# A minibinder on the aromatic face of cold shock protein 1

The binder covers a β-sheet face of bacterial cold shock protein 1, where exposed aromatic side chains are bordered by charged residues and loops. It is a helical minibinder of 86 residues. All structures and effects on binding described here come from computation, not from measurement.

Target sequence: MKGKVKWFNKNKGYGFIITEDNKEYFVHWKSIVTNSPRELKVLEQDELVTFDLMETDKGIQAINIIRVNP

Starting binder sequence: SEELRDQIEISEDVLEYVKKGKASKSQILAIIRSIFASKRARKLAKIYEKRVEALESKRAIKRKAIEFLERAIKILKEDLAEAENQ

Computed backbone of the complex, before any changes:
């Protein structure tokens, strides 16, 4: 799925992604994919991302959040 | 139990965000839908999702979201205590 980072709090490690249909998805920093363990798991406002939804009996999670360099 | 600690920490931070009046209805629904690590808290979340979806007042939605988060955090802490008592 494609979306845009609505905002992300770097200090607290959570935020929201919004998709073209105006649905919002909660993002936890642990779900952000980085190229190395030294790279900070953070997002920037208005940044484009791709992600998957994982639906479980425990809830709906945005996972595999990948930053897209435009 | 690490998942339980993580969910508690996130939920406490998100509770503060909601109390400040910054969360929209769509964000509050996203928060409720994202609860994980506890089937008990997930069951509560399903009930509150329906309640919040039915509300149109920002004030009522905020109040109901705070009520949910406080109850969910209590459940998560109880589940954590039970898991660590083994």
């Amino acid at each position: 799925m494609k979306g845009k980072v609505k905002w992300f709090n770097k200090n607290k490690g959570y935020g929201f992604i919004i998709t073209e249909d105006n649905k919002e998805y909660f993002v936890h920093w642990k779900s952000i994919v980085t190229n190395s363990p030294r790279e900070l798991k953070v997002l920037e406002q208005d940044e484009l991302v791709t992600f998957d939804l994982m639906e479980t009996d425990k809830g709906i999670q945005a996972i595999n959040i990948i930053r897209v360099n435009p | 139990s690490e998942e339980l600690r993580d969910q508690i920490e996130i939920s406490e931070d998100v509770l503060e965000y909601v109390k400040k009046g910054k969360a929209s209805k769509s964000q509050i629904l996203a928060i409720i839908r994202s609860i994980f690590a506890s089937k008990r808290a997930r069951k509560l979340a399903k009930i509150y999702e329906k309640r919040v979806e039915a509300l149109e007042s920002k004030r009522a939605i905020k109040r109901k979201a705070i009520e949910f988060l406080e109850r969910a955090i209590k459940i998560l802490k109880e589940d954590l205590a039970e898991a660590e008592n083994q």

At the start, binder helix 1 runs past target W7, Y14, F26 and H28, and helix 2 crosses target F16, E24 and Y25. The following loop and helix 3 meet the target segment from D57 to Q61. Mutations are always in the binder, and each mutant is compared with the parent, the best design up to that point.

## The charged borders and the loop after helix 2

R42K reduces predicted binding. In the parent, R42 of helix 3 lies against target K58 and G59, whereas the mutant cannot be placed reliably on the target. Lysine keeps the positive charge, so the reach or flat guanidinium group of arginine may be what matters.

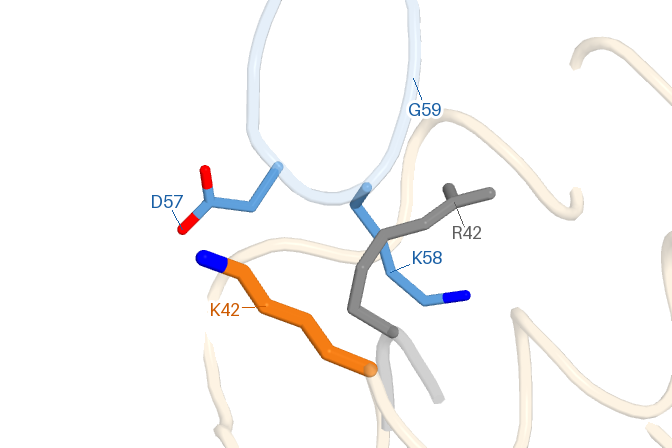
R42K beside target D57, K58 and G59, with the old side chain in gray, the new one in orange and target residues in blue. In every panel, a dashed line is a polar contact in that particular model; the discussion ignores those that don't recur across predictions.

With S26K, predicted affinity decreases. Binder S26, early in helix 2, touches target E24 and hydrogen-bonds to it. A lysine could in principle pair with that glutamate, but no dependable complex emerges, suggesting that a short hydroxyl suits this spot better than a long, flexible cation.

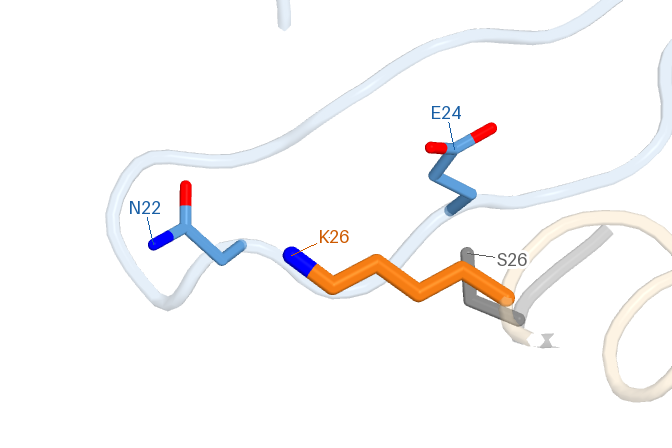
S26K with target N22 and E24.

I35M improves predicted binding and is carried forward. The loop isoleucine only grazes target K58 and G59, while methionine reaches the ring of target F26, probably helped by its longer, unbranched chain. Helix 1 adjusts too: binder E3 gains a salt bridge to target K58, binder D6 trades its salt bridge with target K30 for a hydrogen bond to H28, and binder I10 shifts from target H28 to Y14. Binder S34 loses contact with target F26.

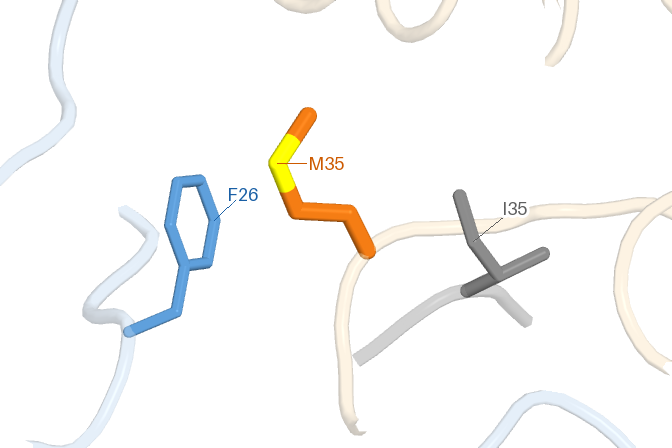
I35M next to target F26.

## Helices 1 and 3, on either side of the sheet

Predicted binding is reduced by I10W. The parent's isoleucine on helix 1 touches target Y14 and F26, but tryptophan keeps only F26. The hydrogen bonds from binder D6 to target H28 and from binder D13 to target Y14 disappear, and the helix exchanges its salt bridge to target K58 for pairing with K30. The bulky indole appears to nudge helix 1 out of place.

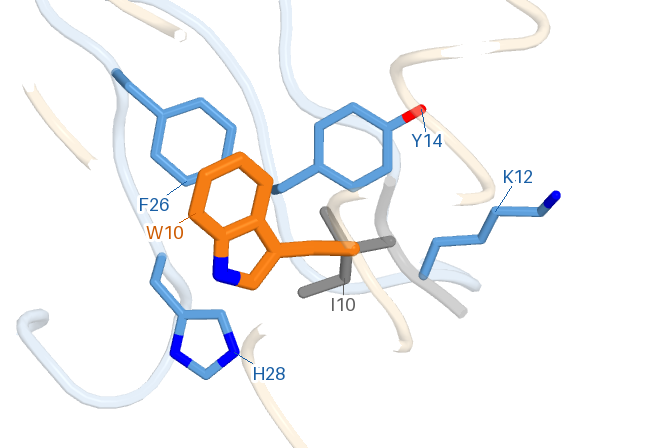
I10W among target K12, Y14, F26 and H28.

R42H lowers predicted affinity. Histidine retains the helix 3 contacts with target K58 and G59 and adds D57, while binder K39 settles against target D57 and binder S34 against target F26. These gains do not explain the outcome, although arginine now outperforms both lysine and histidine here.

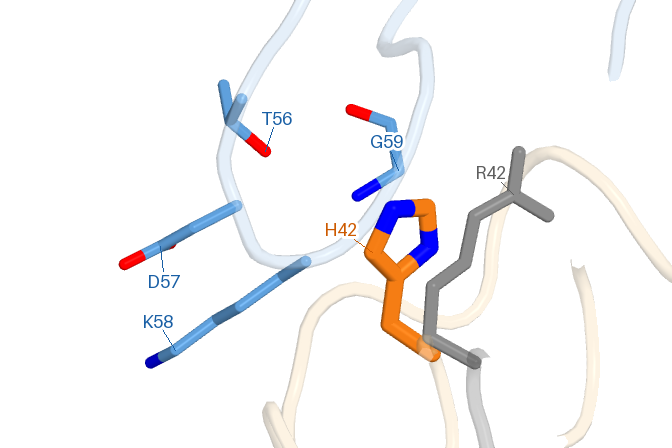
R42H alongside target T56, D57, K58 and G59.

For D6L, predicted binding is sharply reduced. The aspartate on helix 1 hydrogen-bonds to target H28, which a leucine side chain cannot do, and the mutant has no well-defined position on the target. This edge of the interface seems to need a polar partner.

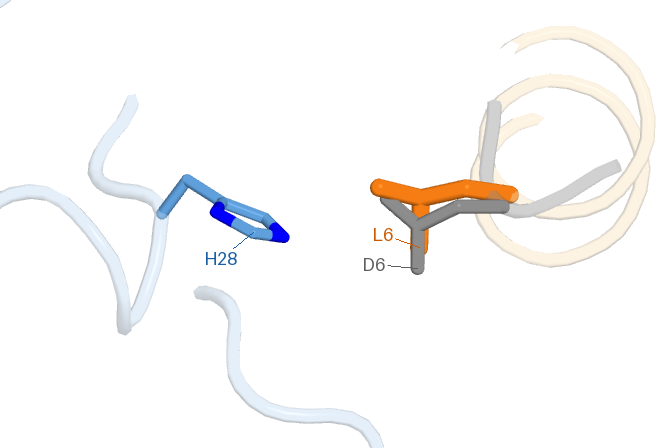
D6L near target H28.

## The center of the sheet: target Y14, F16 and E24

Q27H causes a large decrease in predicted affinity. Q27 of helix 2 rests against target F16 and E24 and hydrogen-bonds to the glutamate. With histidine, the modelled complex becomes uncertain. Its ring can also form hydrogen bonds, but probably cannot put a donor where the longer, more flexible glutamine does.

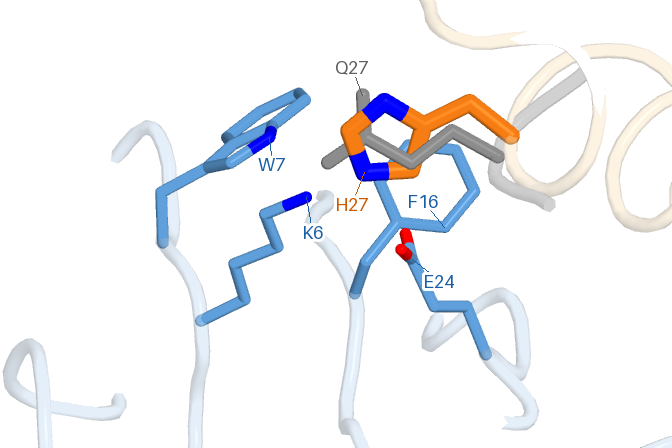
Q27H with target K6, W7, F16 and E24.

D13E+V14A+S26Y greatly reduces predicted binding. In the parent, binder D13 touches target K12 and hydrogen-bonds to Y14, binder V14 leans on that same tyrosine, and binder S26 bonds to target E24. The mutant yields no trustworthy arrangement. A longer acid, a smaller hydrophobe or a ring in place of serine could each be responsible.

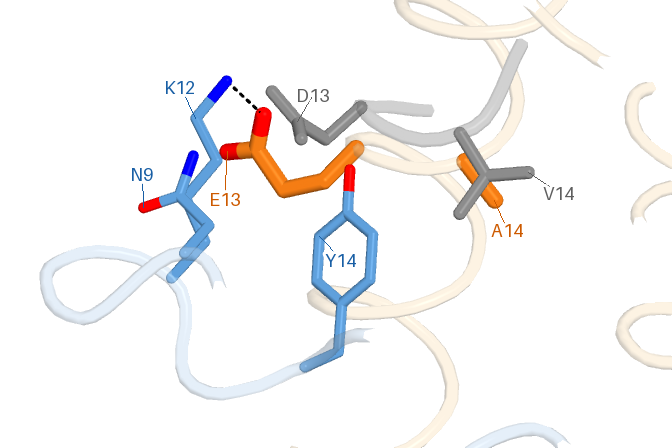
D13E and V14A beside target N9, K12 and Y14.

Predicted affinity falls steeply with A30W. Binder A30 sits on the face of helix 2 that meets target F16 and Y25. No reliable binding mode is found for the mutant, plausibly because an indole cannot fit where a methyl group lets the helix lie close to the sheet.

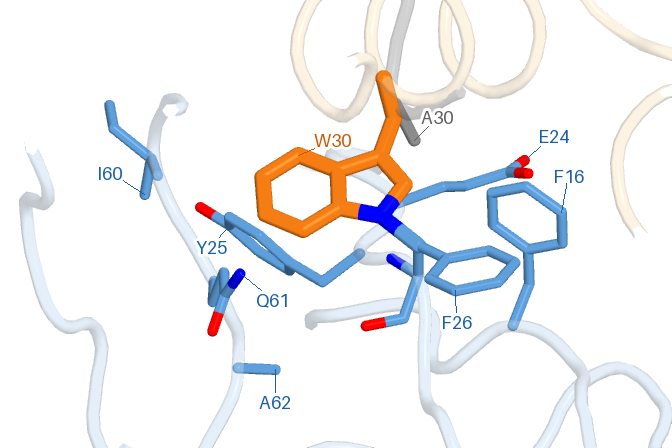
A30W amid target F16, E24, Y25, F26, I60 and Q61.

With V14S+Q27R+K39R, predicted binding is far weaker. The mutations span the binder's helices, replacing the valine against target Y14, the glutamine against target F16 and E24, and the lysine that forms a salt bridge with target D57. The mutant's contacts are too uncertain to read. Q27R is a reasonable suspect given Q27H, but its effect is not isolated.

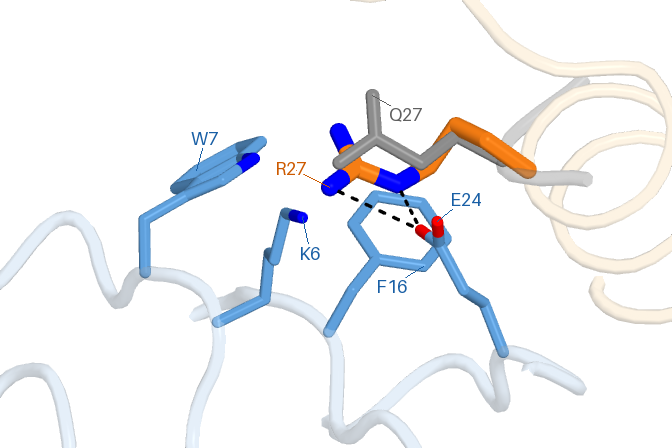
Q27R near target K6, W7, F16 and E24.

A30M strongly decreases predicted affinity. Methionine is slimmer and more adaptable than tryptophan, yet putting it in the alanine's place against target F16 and Y25 also leaves the binder without a settled orientation. Flexibility apparently does not make up for the added volume.

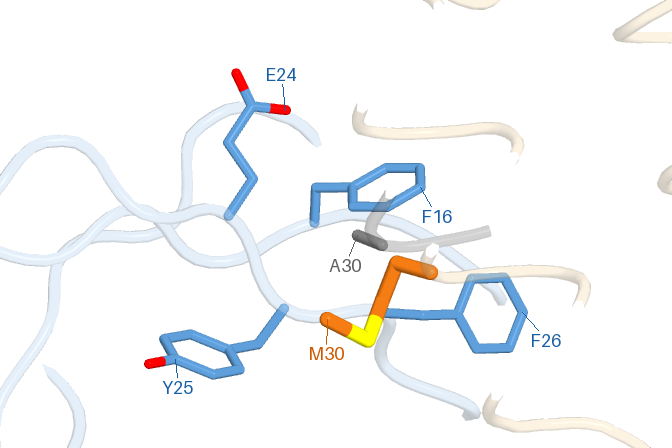
A30M with target F16, E24, Y25 and F26.

A30T likewise reduces predicted binding by a large margin. No convincing complex is modelled, although only a little bulk is added beside target F16 and Y25. The space may be too tight even for threonine, whose β-branched side chain is also less suited to a helix than alanine's.

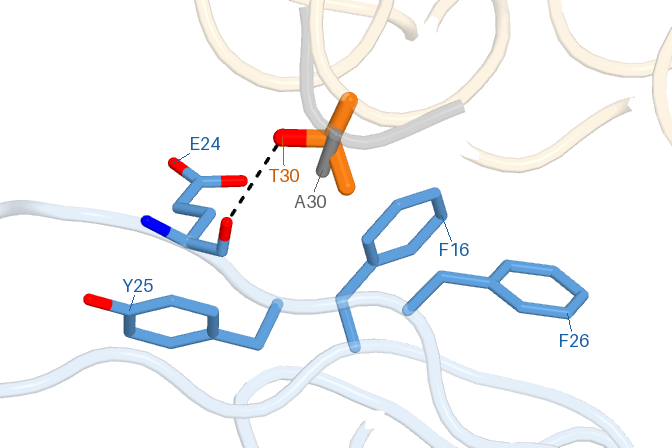
A30T facing target F16, E24, Y25 and F26.

With V14F, predicted affinity increases greatly, and the mutant becomes the parent. Valine on helix 1 touches only target Y14, whereas phenylalanine spans Y14 and F16 and adds a hydrogen bond to Y14 involving the backbone. Binder L-shaped packing is not required to read this result: the larger ring likely fills space over the target's aromatics that valine leaves empty. Binder I31 and S34 also gain contact with target F26, and S34 hydrogen-bonds to the backbone of target I60.

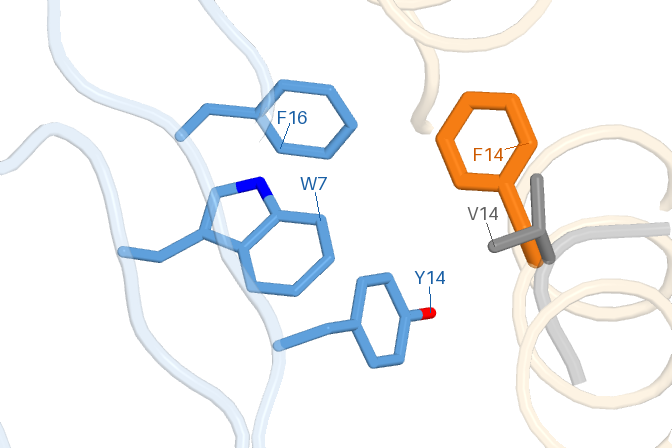
V14F beside target W7, Y14 and F16.

F14W+S24K+S34I sharply reduces predicted binding. It enlarges the ring lying on target Y14 and F16 and removes the binder's loop hydroxyls that bond to target E24 (from S24) and the target I60 backbone (from S34). The mutant cannot be positioned with confidence. Crowding and lost hydrogen bonds are both possible causes.

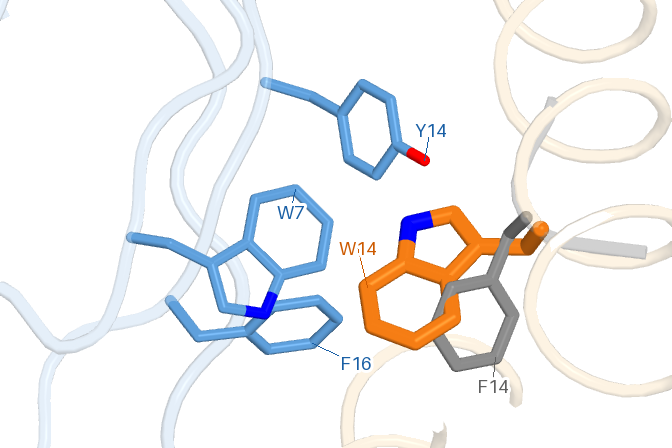
F14W, with the mutant laid onto the parent's pose, near target W7, Y14 and F16.

## Around target F26 and I60, and across to W7

S34A leaves predicted binding essentially unchanged, and the parent keeps serine. Alanine still touches target F26 but gives up the hydrogen bond to the target I60 backbone. Elsewhere, binder F14 gains contact with target W7 and binder E3 loses its salt bridge to target K58. The serine's hydrogen bond seems to contribute little.

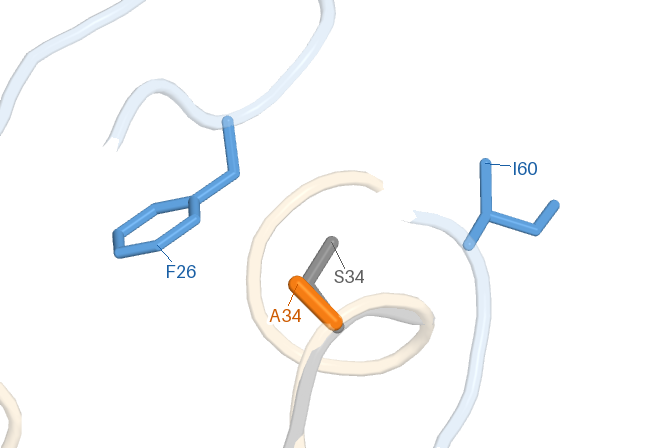
S34A with target F26 and I60.

Predicted binding is improved by Y17R+I31L+F36W, and all three mutations are carried forward. Binder R17 stays against target W7 without the tyrosine's hydrogen bond, and binder L31 keeps target F26 but releases F16. In the binder loop, W36 makes a backbone-to-backbone hydrogen bond with target K58, which F36 only brushes.

Neighbors change as well. Binder F14 touches target W7, binder Q27 hydrogen-bonds to it, and binder M35 meets target K58, while the binder's E3 salt bridge and S34 hydrogen bond are lost. The gain may come from a closer fit at target W7 and K58, but no single mutation can be credited.

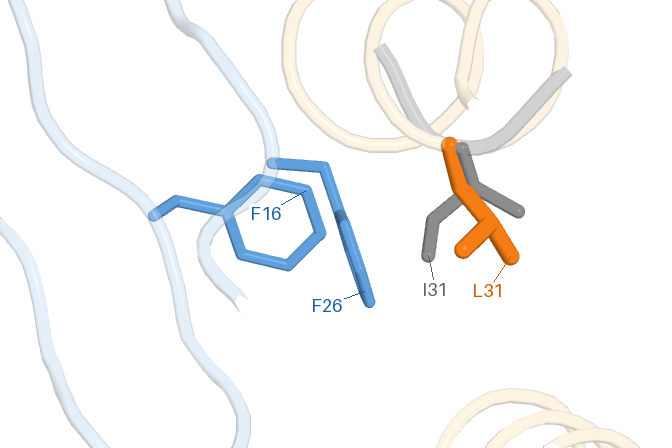
I31L next to target F16 and F26.

A30Y produces a large drop in predicted affinity. Tyrosine keeps contact with target F16, exchanges Y25 for F26, and hydrogen-bonds to the target I60 backbone. However, binder R33 loses its own backbone bond to I60, and binder S34 and M35 come away from target F26 and K58, respectively. The ring appears to make its contacts by displacing the end of helix 2 and the loop.

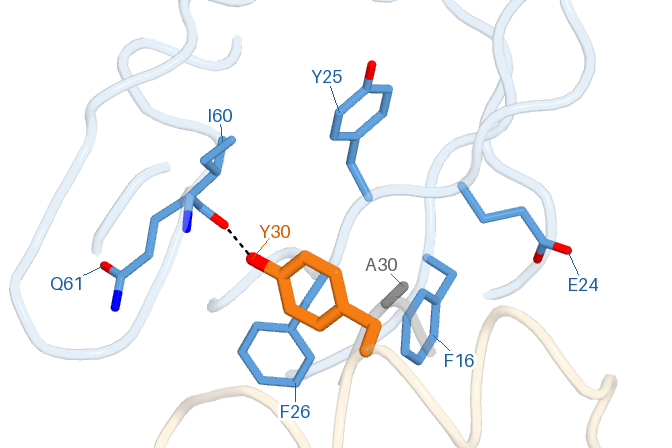
A30Y among target F16, E24, Y25, F26, I60 and Q61.

For F14D+W36R+R42K, predicted binding is greatly reduced. In the parent, binder F14 covers target W7, Y14 and F16, binder W36 pairs with the backbone of target K58, and binder R42 bonds to that of target D57. No credible complex results. Placing a carboxylate against the aromatic patch is probably costly, but R42K is unfavorable alone in the starting design, and W36R may contribute too.

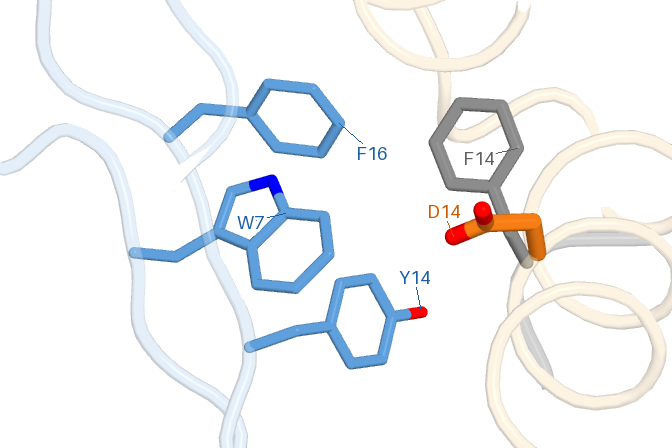
F14D, with the mutant superimposed on the parent's pose, beside target W7, Y14 and F16.

Predicted affinity stays about the same with S34K, which is not carried forward. Lysine touches target F26 as serine does, while binder L31 gains contact with target F16 and binder M35 loses contact with target I60. Together with S34A, this suggests a loop position that tolerates both short and long unbranched side chains.

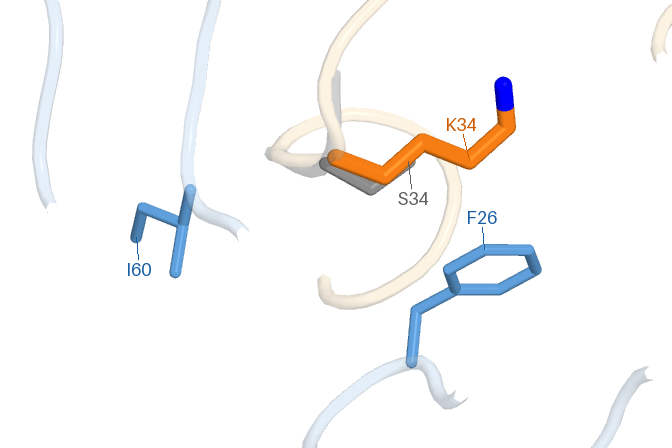
S34K near target F26 and I60.

## The interface as a whole

The best design of the series is V14F+Y17R+I31L+I35M+F36W. Its predicted binding is greatly improved over the start, and its interface is modelled with confidence.

Final binder sequence: SEELRDQIEISEDFLERVKKGKASKSQILALIRSMWASKRARKLAKIYEKRVEALESKRAIKRKAIEFLERAIKILKEDLAEAENQ

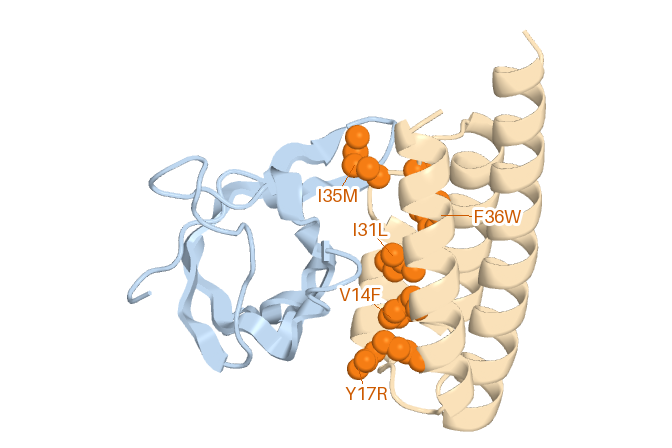
The final complex, with the target in pale blue, the binder in pale orange and side chains that differ from the start as orange spheres.

The predictions favor a binder that covers the target's aromatic face with hydrophobic side chains of well-matched size. Phenylalanine at binder position 14, over target W7, Y14 and F16, gives the largest gain. Isoleucine at binder position 10 bridges target Y14 and F26 and is preferred to tryptophan. Binder position 30 favors alanine, apparently because helix 2 must lie close to the sheet: threonine, methionine, tyrosine and tryptophan all greatly reduce predicted binding.

Along the target segment from D57 to Q61, the favored binder pairs backbone with backbone, through R33 and M35 to target I60 and through W36 to target K58. Methionine is preferred to isoleucine at binder position 35, and in the final complex it lies along target K58 to Q61 rather than on F26. Arginine does best at binder position 42. Binder R17, L31 and W36 are supported only as a set, while position 34 accepts serine, alanine or lysine.

Around this core, the predictions favor keeping particular polar partners: binder D6 for target H28, and binder S26 and Q27 for target E24. Binder D13 and S24 also form hydrogen bonds, though neither is tested alone. The changes to avoid are added bulk at binder position 30, a hydrophobe at position 6, and swaps at positions 26, 27 or 42 that offer plausible charge or polarity but alter the side chain's reach and shape.